# Tuning a minibinder against an Archaeoglobales JAB domain protein

The target is a JAB domain-containing protein from Archaeoglobales: MTSNFCVVLPEEIVEDMWRTHVSAKDFDRELGFALCDVNGKILRGSICEGDECRIPGEKIEFCLVGKTIGFFHSHIDSEPVPSLQDLEYGYSTGIRFECIAGLGDWDEEIVCYDLSVAKDELERIDKILDEIENIRDKYGIRSPMDILSMGFERYLKYKEEVEPLEHELDRVYERALEKLIAEGSCEI

The starting minibinder is: RRLTREEIPQALRIIEDALASFLAELEAARGDEEAVRQVKRSAKFRYPDARDLARIVYDDRRQ

Computed backbone of the complex, before any changes:
Amino acid sequence: MTSNFCVVLPEEIVEDMWRTHVSAKDFDRELGFALCDVNGKILRGSICEGDECRIPGEKIEFCLVGKTIGFFHSHIDSEPVPSLQDLEYGYSTGIRFECIAGLGDWDEEIVCYDLSVAKDELERIDKILDEIENIRDKYGIRSPMDILSMGFERYLKYKEEVEPLEHELDRVYERALEKLIAEGSCEI
Amino acid sequence: RRLTREEIPQALRIIEDALASFLAELEAARGDEEAVRQVKRSAKFRYPDARDLARIVYDDRRQ
């Protein structure tokens, strides 16, 4: 099924996306920027790098003025398809659009996704991740080294608790991607 | 941080258990392309700790 979605971006923003992707590849660093709606005009935010683009647990003003409506980032060596973390970040920040540069089947592509198409799935993903974190807190897991100190029997009990959630997470993520690709994507 | 002599066997047990589980699931899915794809995708969410520990063990052994 061919998607009918297409976000209309100014040519200068698309040029900025390509230049940012080239820089990301040249410096081997994930780079990105926000898409800002200022009274119907789309502008971009400042370039961010790596974890600066994803600061968990904090609300970050990516746009000095206007409304943050989307985010662009570069996949250096992977397809222009959102990872689980990309979807969780998009949901937690409340943006509508995620645009990704990456390696397509024949050439590098920039694909934009309307996250609202999979809103229910994103909400469920967020809740499942919270439940897994609660279980990890219950077992005292803050790093992989904590797993080594708990002992194998306790580790197996932990895994038995998280496994059903991990299985559901996989199903929901796959469903979200299917919806986004089929109903909410546009190559730009 | 360097792994202790006690930590290395525990990490290897966890890694080995995850690998055995993954291979068993893959074998059970053999012949069903959709099931195989799902098993491969689920590994990212079901075995993140084993994957992290495998990298830690690899890095530790490179000293």

Every structure and every effect on binding described here is a computer prediction, not a measurement.

## Along helices 1 and 2

What happens when the binder takes E25T in helix 1 and R41K in helix 2? The mutant scores below its parent, the starting design, and is dropped. In the parent, binder E25 only grazes target H167, while R41 forms a salt bridge with target E174. Lysine keeps the charge but has less reach and fewer hydrogen-bond donors, so it may bridge less well. The mutant's placement is too uncertain to confirm this.

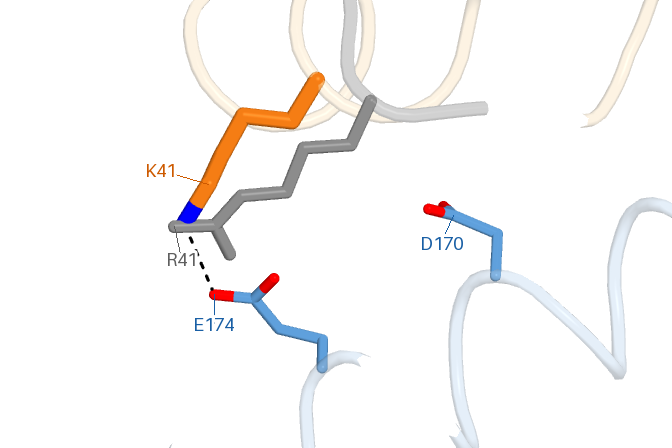
R41K beside target D170 and E174, with the old side chain gray, the new one orange and target residues blue. The close-ups each come from a single predicted structure, whose polar contacts are dashed; some don't hold up in repeat predictions, and the text doesn't count them.

How about E7D in helix 1, with Y47I in the loop after helix 2? This pair scores far below the parent and has no reliable docking position. Binder E7 had rested against target L148, which the shorter aspartate may struggle to reach. Y47 had no consistent target contact, so any harm from replacing it might come through the binder's own fold.

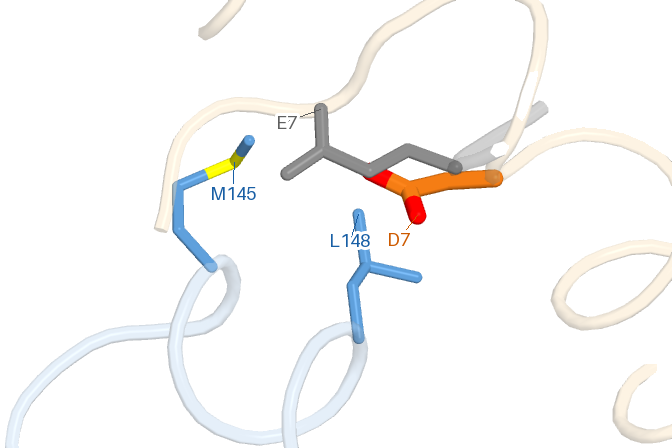
E7D laid onto the parent's pose, near target M145 and L148.

Does it matter if E25Q is combined with S42G in helix 2? It does: the mutant scores far below the parent. Binder E25 and S42 only brushed target H167 and D170, respectively, and the mutant cannot be placed with confidence, so contacts explain little. Glycine's flexibility may unsettle helix 2.

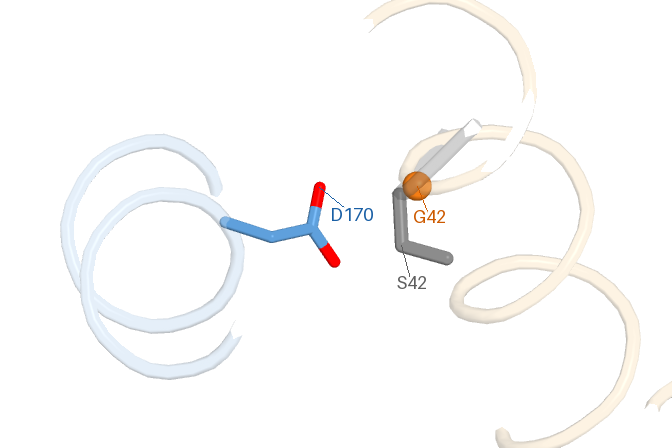
S42G laid onto the parent's pose, next to target D170.

What follows from L3Y in the opening loop and R13N in helix 1? The result scores far below the parent, with no dependable model of the complex. Binder L3 had nestled against target M145, and R13 had lain against target F152. A bulky, partly polar tyrosine may fit the methionine poorly, and asparagine offers an aromatic ring much less surface than arginine does.

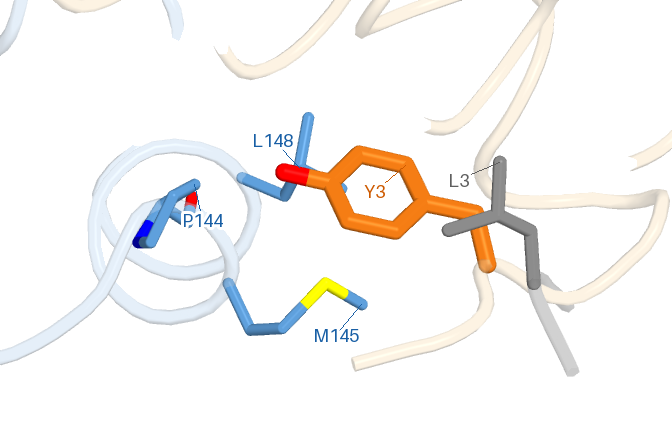
L3Y laid onto the parent's pose, with target P144, M145 and L148.

## Around the junction of helices 2 and 3

How does the binder fare with F45Y in helix 2 and I56L in helix 3? It scores far above the parent, and both mutations are carried forward. Binder Y45 keeps the phenylalanine's contacts with target L84, L169, D170 and Y173, and adds a hydrogen bond to D170. L56 stays against target P144 but loses M145, while binder R46 gains a salt bridge to target E166.

Tyrosine plausibly suits this site because it offers a ring to the nonpolar side chains and a hydroxyl to the acid beside them. The two mutations arrive together, however, so neither can take sole credit.

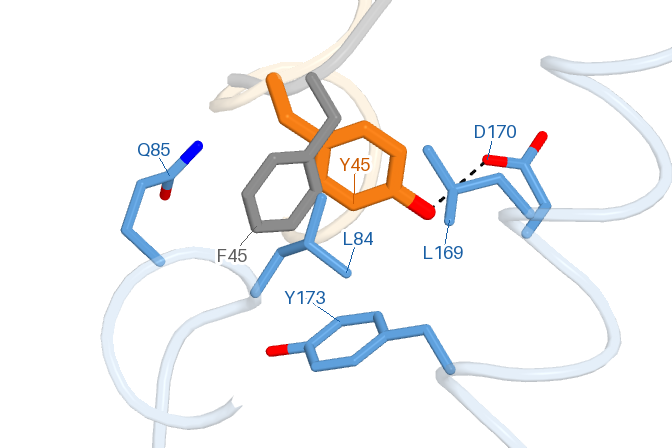
F45Y, with the old binder laid onto the new pose, among target L84, Q85, L169, D170 and Y173.

What do S42N and, in helix 3, D49E do to this new parent? The mutant scores far below it, and its position on the target is unresolved. Binder D49 had formed a salt bridge with target R136 while sitting against I147. Glutamate preserves the charge, but its extra carbon may push the carboxylate out of line. Replacing S42, in light contact with target D170, could also contribute.

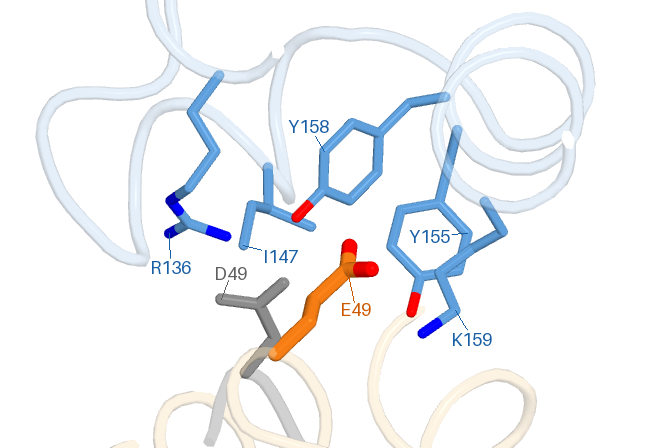
D49E laid onto the parent's pose, with target R136, I147, Y155, Y158 and K159.

What if two arginines become aromatic, through R1F at the N-terminus and R46Y in helix 2? This mutant scores far below the parent and yields no trustworthy arrangement. Binder R1 had leaned on target M145, and R46 had made salt bridges with target E166 and D170. Tyrosine cannot supply the positive charge that complements those acids, a likely cost.

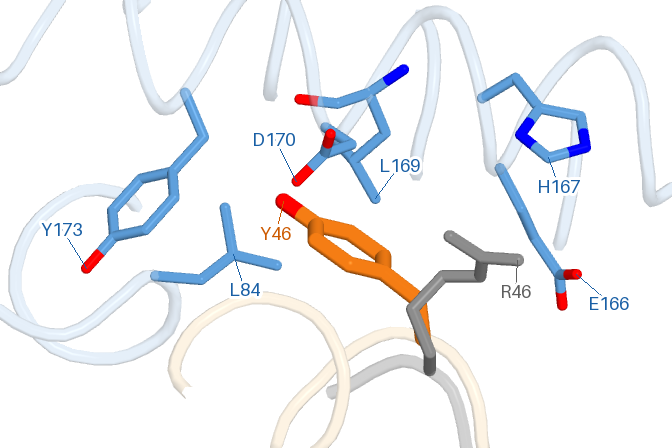
R46Y among target L84, E166, H167, L169, D170 and Y173.

And R46P, paired with L53A in helix 3? Together they score far below the parent, leaving the binding geometry uncertain. Proline cannot reproduce binder R46's salt bridges to target E166 and D170, and it tends to disrupt helices. Alanine lacks most of the nonpolar surface that L53 pressed against target P144 and L148. Either loss could be enough.

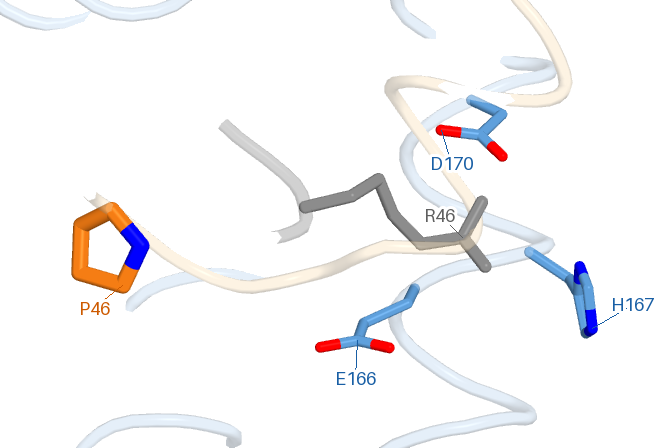
R46P laid onto the parent's pose, near target E166, H167 and D170.

What comes of neutralizing two charges with R13Q and D49S? The mutant scores far below the parent. Binder Q13 still lies against target F152, but S49 loses the salt bridge to target R136 and only skims I147. Elsewhere, binder Q10 loses its hydrogen bond to the I147 backbone, and target E174 loses both its bridge to binder R41 and a like-charge encounter with binder E34. Taken with the D49E mutant, this suggests that both charge and length matter at position 49, though neither mutation is tested alone.

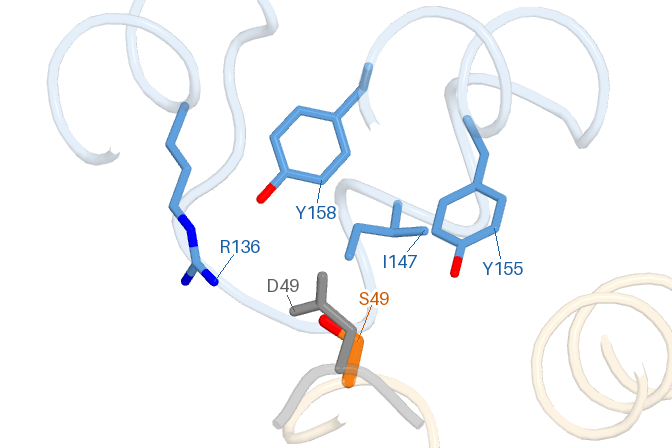
D49S beside target R136, I147, Y155 and Y158.

## The faces and flanks of helices 1 and 2

Where do E7V and R41H leave the design? It scores far below the parent, without a credible docked structure. In the parent, binder R41 bridges to target E79 and E174 and lies along Y173 and L177. Histidine, shorter and mostly uncharged, is unlikely to do both jobs. Valine also favors helices less than glutamate does, and may disturb binder position 7's contact with target L148.

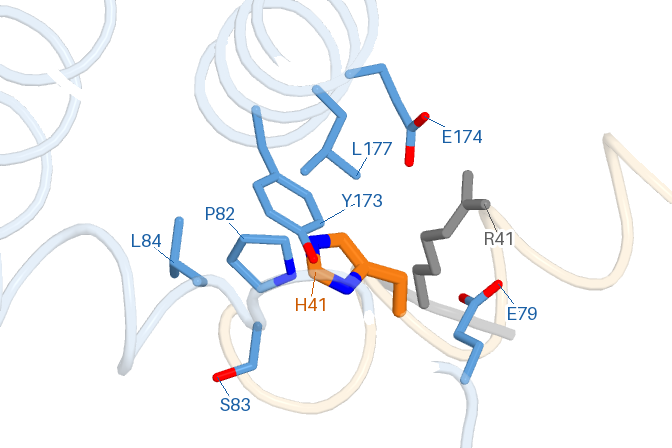
R41H laid onto the parent's pose, amid target E79, P82, S83, L84, Y173, E174 and L177.

What happens when A11V in helix 1 accompanies the reversal Y45F? The combination scores far below the parent and cannot be positioned reliably. Phenylalanine lacks the hydroxyl for binder Y45's hydrogen bond to target D170, which fits the idea that this bond matters. Yet valine may also crowd the spot where binder A11 just reached target L148, so the test is not clean.

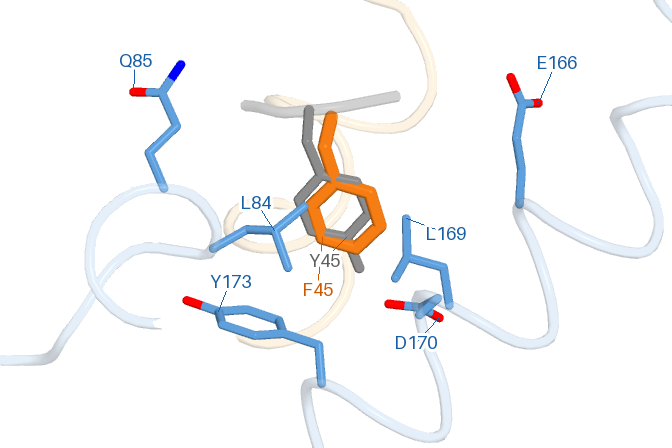
Y45F surrounded by target L84, Q85, E166, L169, D170 and Y173.

Do K44E in helix 2 and R61L in helix 3 make a difference? Yes, the mutant scores far below the parent. Binder K44 had only a glancing contact with target S78, R61 had no steady partner, and neither replacement finds one. The losses lie elsewhere: binder R1 leaves target M145, Q10 loses its bond to the target I147 backbone, and R46 its bridge to target E166. Local contacts do not explain this, though removing positive charge may be costly opposite an acidic surface.

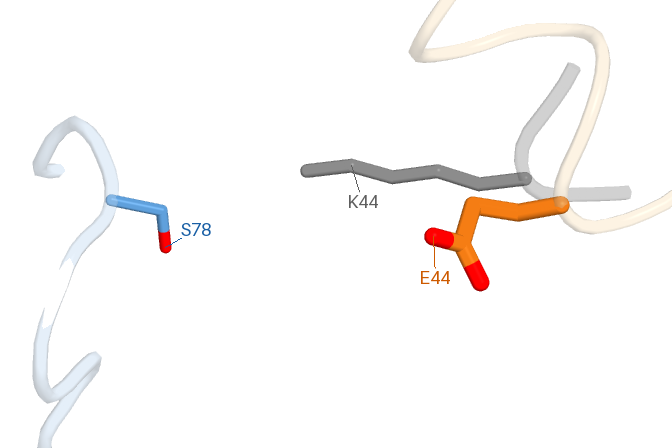
K44E near target S78.

What is the effect of D17E in helix 1 together with S42R? This mutant scores above the parent and takes its place. Binder E17 lightly touches target F152 and L156, where D17 had no lasting contact, and R42 settles against target D170, which serine hardly reached. Binder R41 gives up its contact with target Y173 and its bridge to E174, while binder E34 no longer sits close to that same acid.

Glycine and asparagine at position 42 both appeared in lower-scoring mutants, so a long, positive, helix-friendly side chain may suit this acidic stretch. D17E could share the credit.

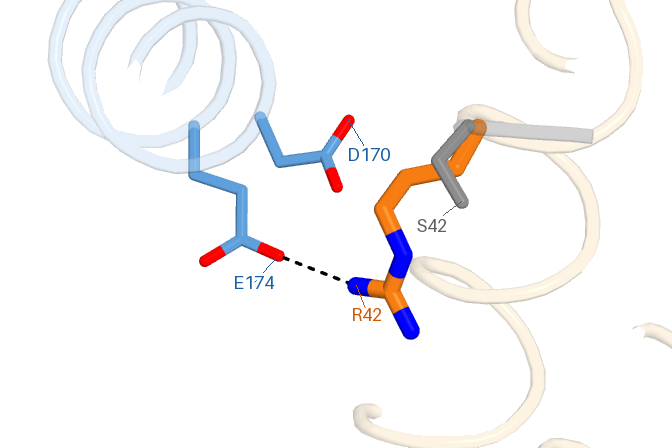
S42R beside target D170 and E174.

## The target surface around L148 and F152

How do E7A and Q10E, both in helix 1, compare with the updated parent? They score below it and are not kept. Binder A7 retains only a trace of the contact with target L148. E10 still lies against target L148 and G151, but trades glutamine's hydrogen bonds to the I147 and L148 backbone for one to the F152 backbone. Binder D49 also gains packing and a hydrogen bond with target Y155. The losses around L148 may outweigh these gains.

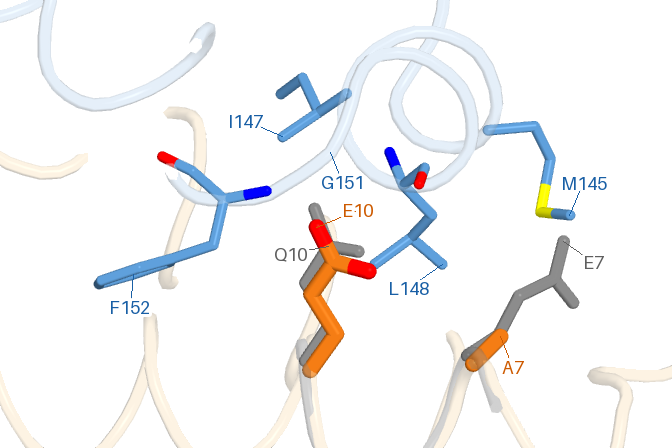
Q10E and E7A with target M145, I147, L148, G151 and F152.

What about P9A and Q10D in the same helix? The mutant scores above the parent and becomes the new one. Binder position 9 has no stable target contact before or after. D10 loses glutamine's hydrogen bonds to the target backbone and only brushes target L148, G151 and F152. Binder R1 leaves target M145, and D49 gains packing and a hydrogen bond with target Y155.

The previous mutant made those Y155 contacts too, so contacts alone do not explain the gain. Replacing proline with alanine may steady helix 1, but this remains an inference.

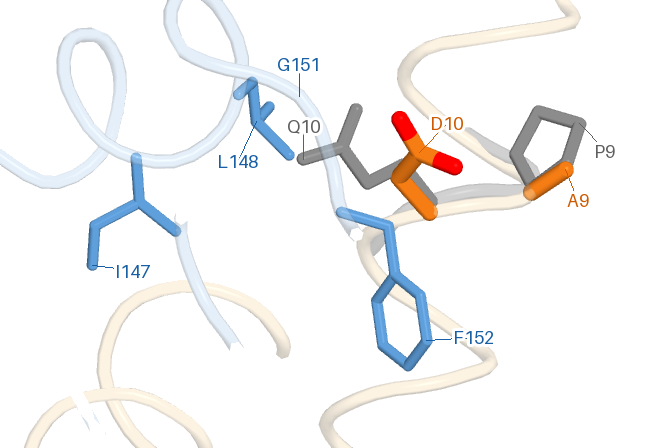
Q10D and P9A with target I147, L148, G151 and F152.

How does the design respond to R13K and L53R? It scores far below the parent, with no convincing fit to the target, so the parent stays. Binder L53 had covered target P144 and L148, and arginine would bring a charge onto that nonpolar patch. Alanine here also belonged to a much lower-scoring mutant, consistent with a need for hydrophobic bulk. Lysine, meanwhile, lacks the flat guanidinium group that may help binder R13 lie against target F152.

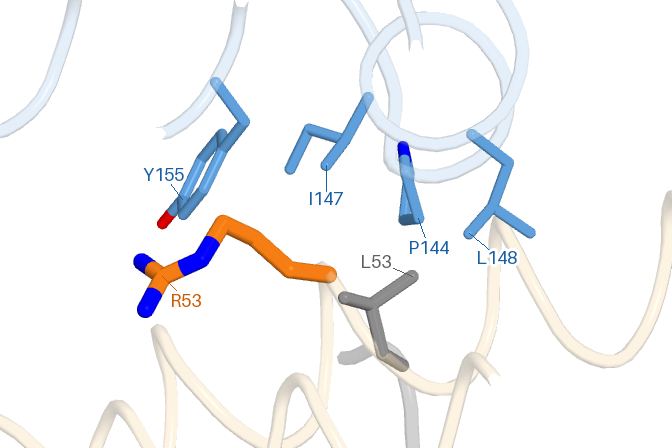
L53R laid onto the parent's pose, near target P144, I147, L148 and Y155.

## The interface as a whole

The best design carries P9A, Q10D, D17E, S42R, F45Y and I56L. It scores far above the start, and its interface is predicted with confidence.

Its sequence is: RRLTREEIADALRIIEEALASFLAELEAARGDEEAVRQVKRRAKYRYPDARDLARLVYDDRRQ

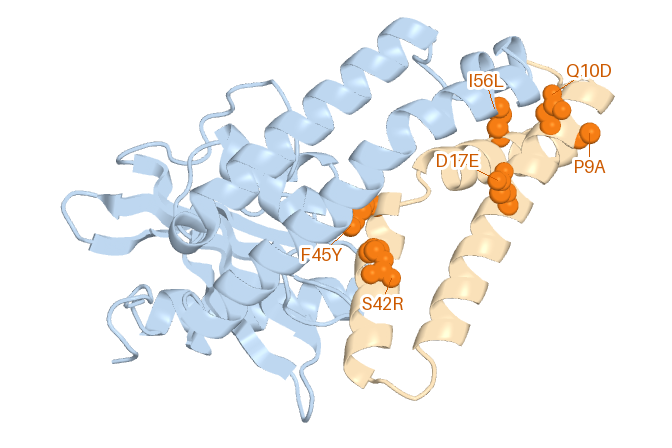
The whole final complex, with the target pale blue, the binder pale orange and side chains that differ from the start as orange spheres.

On binder helix 2, the predictions favor a tyrosine at position 45, set against target L84, L169 and Y173 and hydrogen bonded to D170. Around it they favor arginines facing the target's acids: binder R37, R41 and R46 bridge to target D105, E79 and D170, respectively, and R42 rests against D170. On helix 3, they favor a short acid at position 49, paired with target R136 and hydrogen bonded to Y155.

The target's nonpolar patch of P144, M145 and L148 is met by binder leucines 3, 53 and 56, helped by E7 and D52. Binder R13 and I14 cover target F152, from a helix that may do better without proline at position 9.

Because the mutations all came in pairs, single-position lessons are tentative. Within that limit, the predictions argue against replacing binder R41 or R46, lengthening or neutralizing D49, shrinking or charging L53, and putting glycine, proline or extra negative charge into helix 2.